A single tryptophan stood out in the target's binding site, on a helix it shared with leucine and phenylalanine side chains, while other parts of the site mixed hydrophobic residues with lysines and arginines. The target was an HTH luxR-type domain-containing protein from Ignavibacteria, possibly just one domain of it, and the binder was a 91-residue minibinder. All structures and effects described here came from computer prediction, not from measurement.

Target sequence: MERTNICLLSKDPSVIENINIFSIDNPTIRNLYNFDRFDFVVEHLFKNSSDVLLLDWKEYSKNILASASIKYIHDRIIVLTNQITWDSFKIILFNDIRCIIIDSAPSEIFSQTFKIFLSKKYFCFLGRERDGQGLNIEFLKKICILSKREFEIINFMLEGYENQELAKKIFVSVGTVEQHIVHIRQKLRLNTTRQLIVFISQNYAEVKFCCKIRNVS

Starting binder: GRRVTKKQLRRILNKLKDKLSDEIIEFFEEFIDNLDDDDEDYDVEDIMNALLLPILGGDYIPGFNNAIFSFLYLLVKGDEEIFDEEEEEEE

This is the structural model for those sequences.
């Protein structure tokens, strides 16, 4: 297996230490070069076409937004982050970056992701394997089909609003609210409104997470 | 913002089907089918927000997470075969 040089762009001592340890323990890594300036690492990458950039998102995301050089090196960038938000994910995708690693990943899982990245054929994402958010993914898969308006309605239902109060909050008739609730039940395959209330109440954290992501207050 | 139709979303899925399990294909088909029919097109950011929910909130599942990212990658980058409205109105 051919060995690869890694360029780390970070000022965070804990990120630097973790990647140093990873590089020492990983036989696929030839050298680790540390940088604290984006323009210097870009010059290095232009001179060393096989080298890979590990970019600390917290410190250097603005350089991805601002730099014309990204179009020439994007395929060699791995983003290191401690969480993924909608804004960060959008920036990463729009800049044609195909690899994201959540920091603190176990080194063996990091090594597997790095090998996939070097294959150049796949989008690769290393998420939190040990400590995910713990949210119910099967619920999230079901609920993601709801519209933004439908999330507003179930959010108010969780807060205890009756249909009349809810109708006033969103400026529609009570009949319109009732029709929305029927559609939500149909999408979720629930037979009664009581079943819907139980379902969303049992998954309160998941509903609030979805409302945040869908920009529903 | 950019808009996308159900037909275009199905074209994206069709480009990925050979690499996806039946379970994941069924997820995308159900997602697309349940988009409200009253709208002829949808805001791309709303679609991205919806599809990101399970992968931002749930535990990491490599096959599923990579499928979502691949779908979103094709949605964001655009492709003439996907977003060209000139042909292929098969029903």

At the start, the binder's helix 2 lay against target K141, C144 and I145. Its helix 3 reached from the target's tryptophan, W86, to a group including F151, C210 and I213. A binder loop then led into helix 4, which covered target F89, L93 and F94. Each step mutated the running best, beginning with this design.

In the N65D variant, the binder's predicted hold on the target was stronger. The asparagine, in helix 4, had made no steady contact, whereas the aspartate formed a salt bridge with target R128. A negative charge beside this loop arginine plausibly explained the gain, although some packing also changed elsewhere. N65D was carried forward.

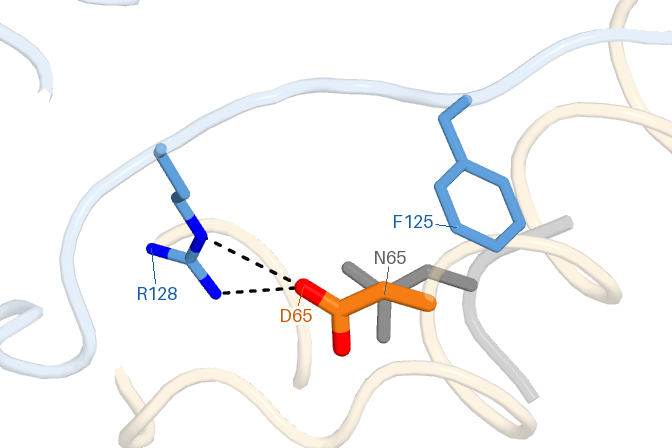
N65D near target F125 and R128, with the old side chain gray, the new one orange and the target's residues blue. These views use one predicted model apiece and draw its polar contacts as dashes; the discussion ignores those that don't recur across predictions.

Per the model, L53I probably enhanced recognition of the target. Both residues at this helix 3 position packed against target C144, C210 and I213, but isoleucine exchanged F151 for L140 and R214, and the neighboring binder P54 traded target I137 for C144. The two side chains are equal in size, so branching closer to the backbone may simply have fitted this largely hydrophobic pocket better. L53I joined the running best.

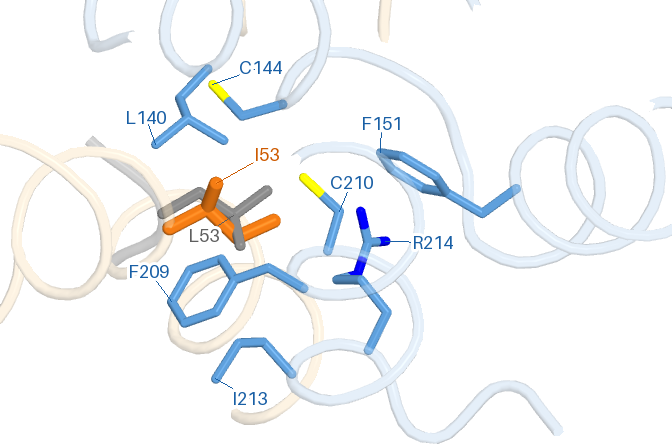
L53I among target L140, C144, F151, C210, I213 and R214.

For the F27L variant, predicted affinity relative to the running best fell sharply. The phenylalanine in helix 2 had rested on target K141 and C144, while leucine only grazed K141. Binder P54 also lost its packing on target L140 and K141. A smaller hydrophobic group apparently could not replace the broad ring, and F27 stayed.

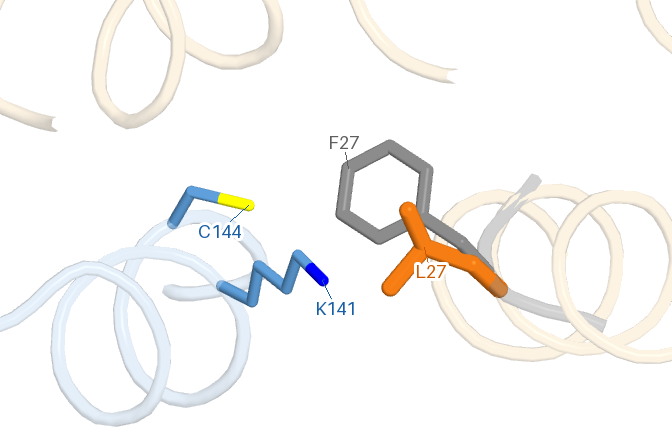
F27L beside target K141 and C144.

With A50D, the modelled hold was much weaker. The alanine in helix 3 had only brushed target C144 and R214, and aspartate found no steady partner, not even that arginine. Farther away, binder L52 came off target W86 and F89, and binder V76 off F94. An unpaired charge may have disturbed the seating of the binder, and the mutation was dropped.

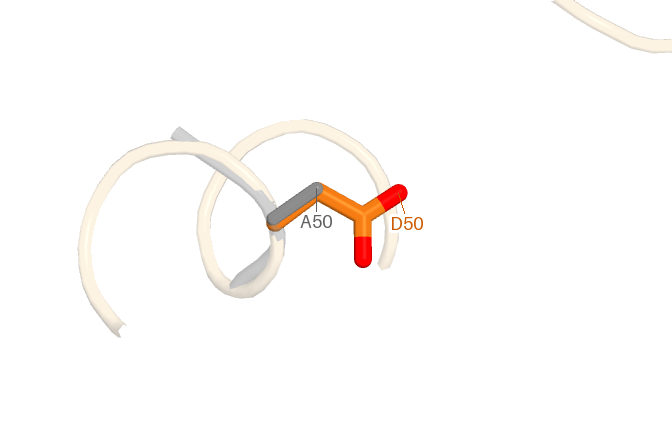
A50D, with the old binder laid onto the new pose and no target residue close enough to be drawn.

According to the model, D46T/G57N probably impaired recognition severely. Binder D46, in helix 3, had been in marginal contact with target K148 and R214, and G57, in the loop, had made backbone-to-backbone hydrogen bonds with target Q133 and L135. The variant could not be placed on the target with confidence, so there were no new contacts to compare. Neither mutation could be blamed alone, and neither was kept.

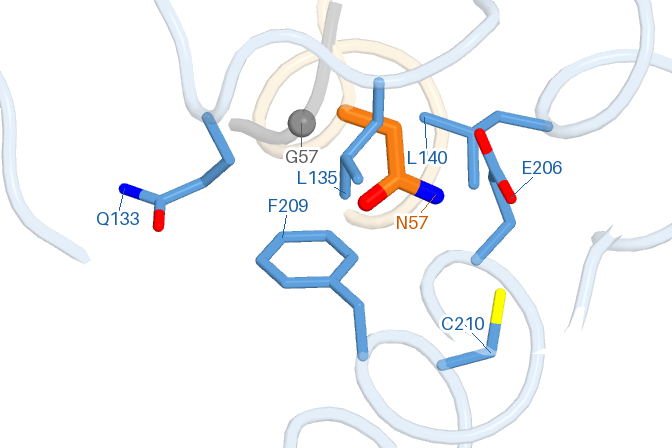
G57N near target Q133, L135, L140 and F209, with the variant laid onto the earlier design's pose.

For M48F/I55L, both in helix 3, predicted affinity rose. Methionine 48 had packed on target K90, whereas phenylalanine lay against T85, W86 and F89, a ring among other rings. Isoleucine 55 had lacked a steady partner, whereas leucine packed on target F125 and made a backbone hydrogen bond to R128. Binder V44, L52 and I53 gained packing too, though E45 lost a salt bridge with target K90. Either mutation or both could have supplied the benefit, and the pair entered the running best.

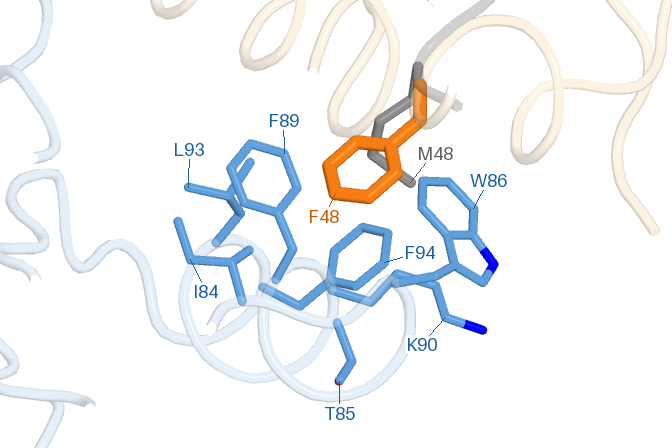
M48F near target T85, W86, F89 and K90.

In the L56P variant, the computed hold was far weaker. This leucine, at the end of helix 3, had packed on target I84 and E129 and shared a backbone hydrogen bond with E129. Proline merely skimmed target I137 and K141 in a shifted pose, and binder L55 and G57 lost contacts with target F125 and R128. Proline restricts the backbone and has no amide hydrogen, which could explain the disruption. It was not retained.

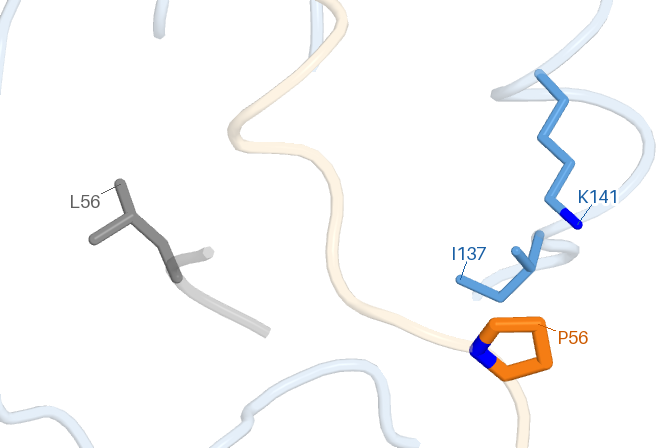
L56P near target I137 and K141, with the old binder laid onto the new pose.

The model indicated that F27M probably did serious harm to recognition. Methionine made no steady contact where the ring had covered target K141 and C144. Helix 4 picked up some contacts, but binder L55 lost target F125 and L56 lost E129. As with leucine, hydrophobic character alone seemed insufficient, and the running best was unchanged.

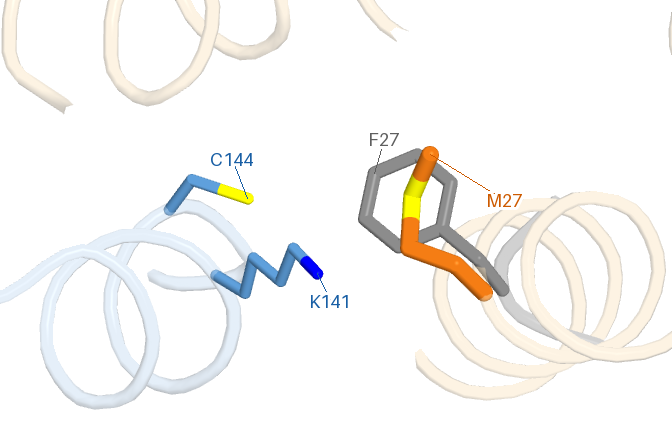
F27M beside target K141 and C144.

For L56K, expected affinity fell. Lysine preserved the packing on target I84 and E129, extended it to F209 and I213, and added a salt bridge with E129 and a hydrogen bond to the I84 backbone. It lacked leucine's backbone hydrogen bond with E129, however. That loss, or the cost of partly burying a charge, may have outweighed the additions, but the contacts did not settle the matter. Leucine remained.

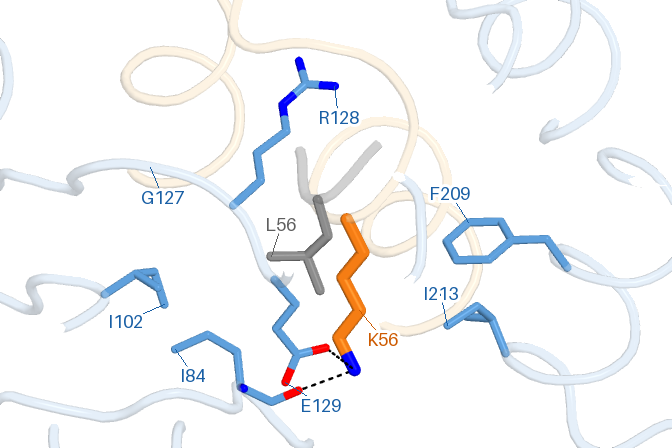
L56K among target I84, E129, F209 and I213.

In the A50G variant, the predicted hold weakened greatly. Glycine touched target C144 and R214 as lightly as alanine had, so the contacts offered no explanation. Glycine generally destabilizes helices, and it may have loosened helix 3. The mutation was set aside.

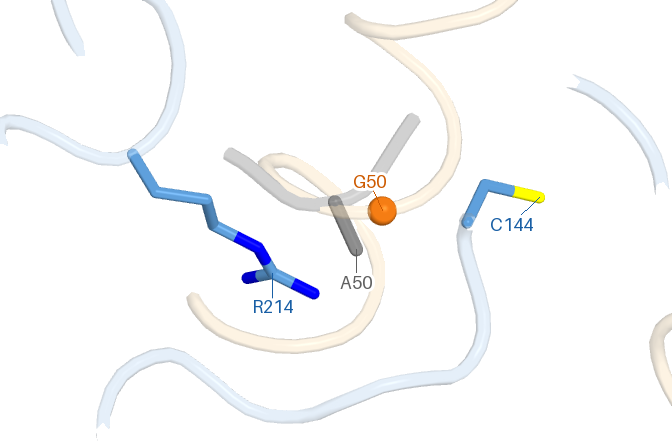
A50G near target C144 and R214.

Per the model, F64L probably impaired recognition by a wide margin. The phenylalanine in helix 4 had packed on target K141, which leucine scarcely reached. A flat ring can lie along the hydrocarbon stem of a lysine, and the result suggested that this lysine was better served by a ring here, just as at binder position 27. F64 was retained.

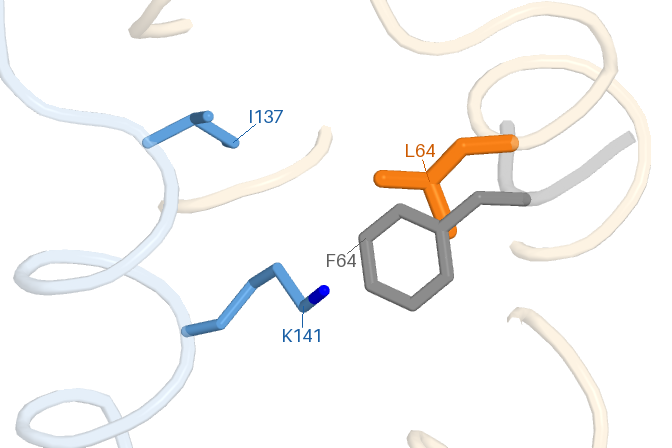
F64L near target I137 and K141.

For L56N/L72Y, computed affinity dropped steeply. Asparagine 56 gave up leucine's packing on target I84 and E129 and its backbone hydrogen bond, leaving only glancing contacts with F209 and the loop around R128. In helix 4, tyrosine 72 packed on target F89 as leucine had. The visible loss was at position 56, but a cost from the bulkier tyrosine could not be excluded. Both were discarded.

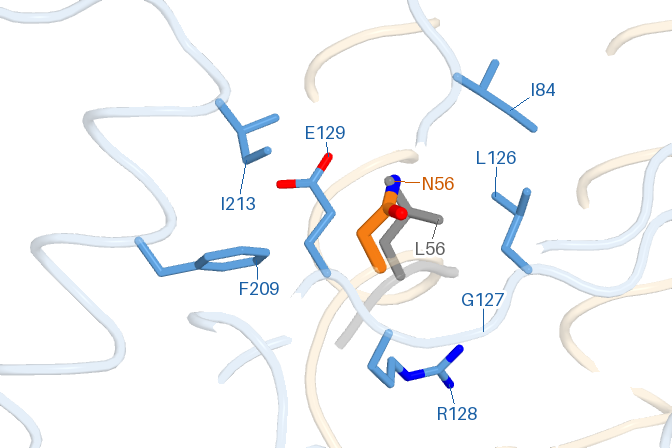
L56N near target I84, G127, R128, E129 and F209.

With F27Q, the binder's modelled hold was much weaker. Glutamine hydrogen-bonded to target K141 but did not reproduce the ring's packing on K141 and C144, and nearby binder E30 lost its salt bridge with target R189. A polar bond evidently compensated no better than the aliphatic side chains had, and phenylalanine stayed.

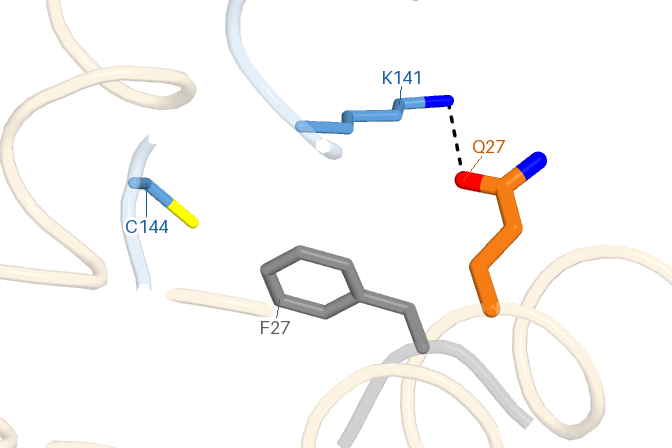
F27Q beside target K141 and C144.

In the model, N66W probably left recognition intact. The asparagine in helix 4 had lain just within reach of target I116 and F125, while tryptophan packed on Y122. Such a large change with so little effect suggested a tolerant position at the rim of the interface. With no clear gain, it was not adopted.

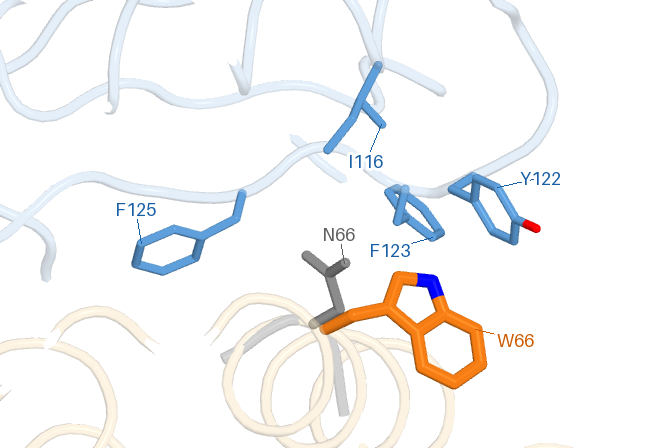
N66W near target I116, Y122 and F125.

For G57A/Y73K, predicted affinity fell a long way. In the loop, alanine lost glycine's backbone hydrogen bond to target R128, and binder L55 and G58 lost their bonds to target R128 and G132. In helix 4, lysine kept tyrosine's packing on target L93 but not on F123. A distorted loop, a missing ring or both might have been responsible, and neither mutation went forward.

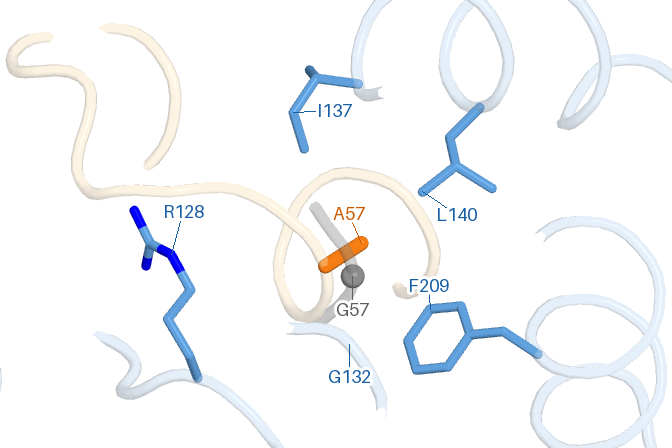
G57A near target R128, I137, L140 and F209.

In the A50Y variant, the expected hold was far weaker. Tyrosine packed on target C144, I145 and R214, more than alanine had managed, but helix 2 paid for it: binder F27 lost target C144, N34 lost I145, and E30 lost its salt bridge with R189. The ring seemed to crowd out established contacts. Alanine, small, uncharged and favorable to helices, was kept.

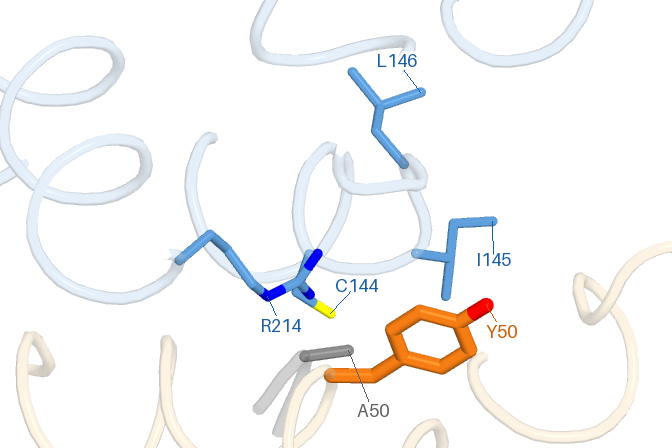
A50Y near target C144, I145 and R214.

Per the model, G58T probably impaired recognition. This loop glycine had made backbone hydrogen bonds with target R128 and G132, whereas threonine bonded through its backbone to R130 and packed on I137. Target R128 also lost its hydrogen bonds from the backbone of binder G57 and D59 and its salt bridge with D65. A branched side chain likely reshaped the loop at the expense of this network, so glycine remained.

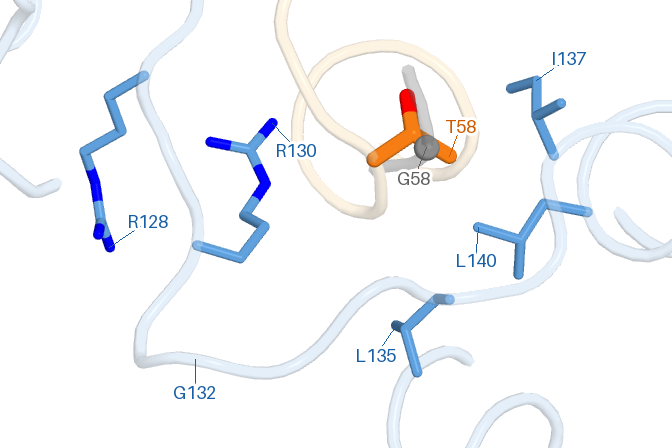
G58T near target R128, R130, G132 and I137.

The best design overall carried M48F/L53I/I55L/N65D. It was predicted to bind far better than the starting design, with a confidently modelled interface.

Final binder: GRRVTKKQLRRILNKLKDKLSDEIIEFFEEFIDNLDDDDEDYDVEDIFNALLIPLLGGDYIPGFDNAIFSFLYLLVKGDEEIFDEEEEEEE

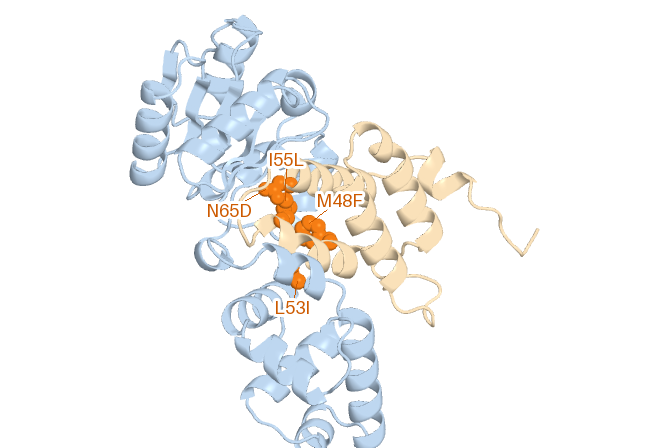
The whole final complex, with the target pale blue, the binder pale orange and the side chains that differ from the start as orange spheres.

The predictions favored aromatic rings at binder positions 27 and 64 against target K141, isoleucine at 53 in the pocket around target L140, C144 and C210, and leucine at 56 against target I84 and E129. They favored F48 on target W86 and F89 together with L55 on target F125, though only as a pair. Around target R128, they favored an aspartate at 65 and a loop free to offer backbone hydrogen bonds, with glycine at 58 and, less certainly, at 57. Binder F69, L72, Y73 and V76 supplied further hydrophobic cover around target F89 and L93, but their separate contributions were not tested.

The changes to avoid, by these predictions, were replacing the rings on target K141, putting proline or lysine at 56, and exchanging the alanine at 50 for something charged, bulky or more flexible. Position 66 tolerated a large ring without benefit. New contacts were not favored when they came at the cost of the packing and backbone bonds already in place.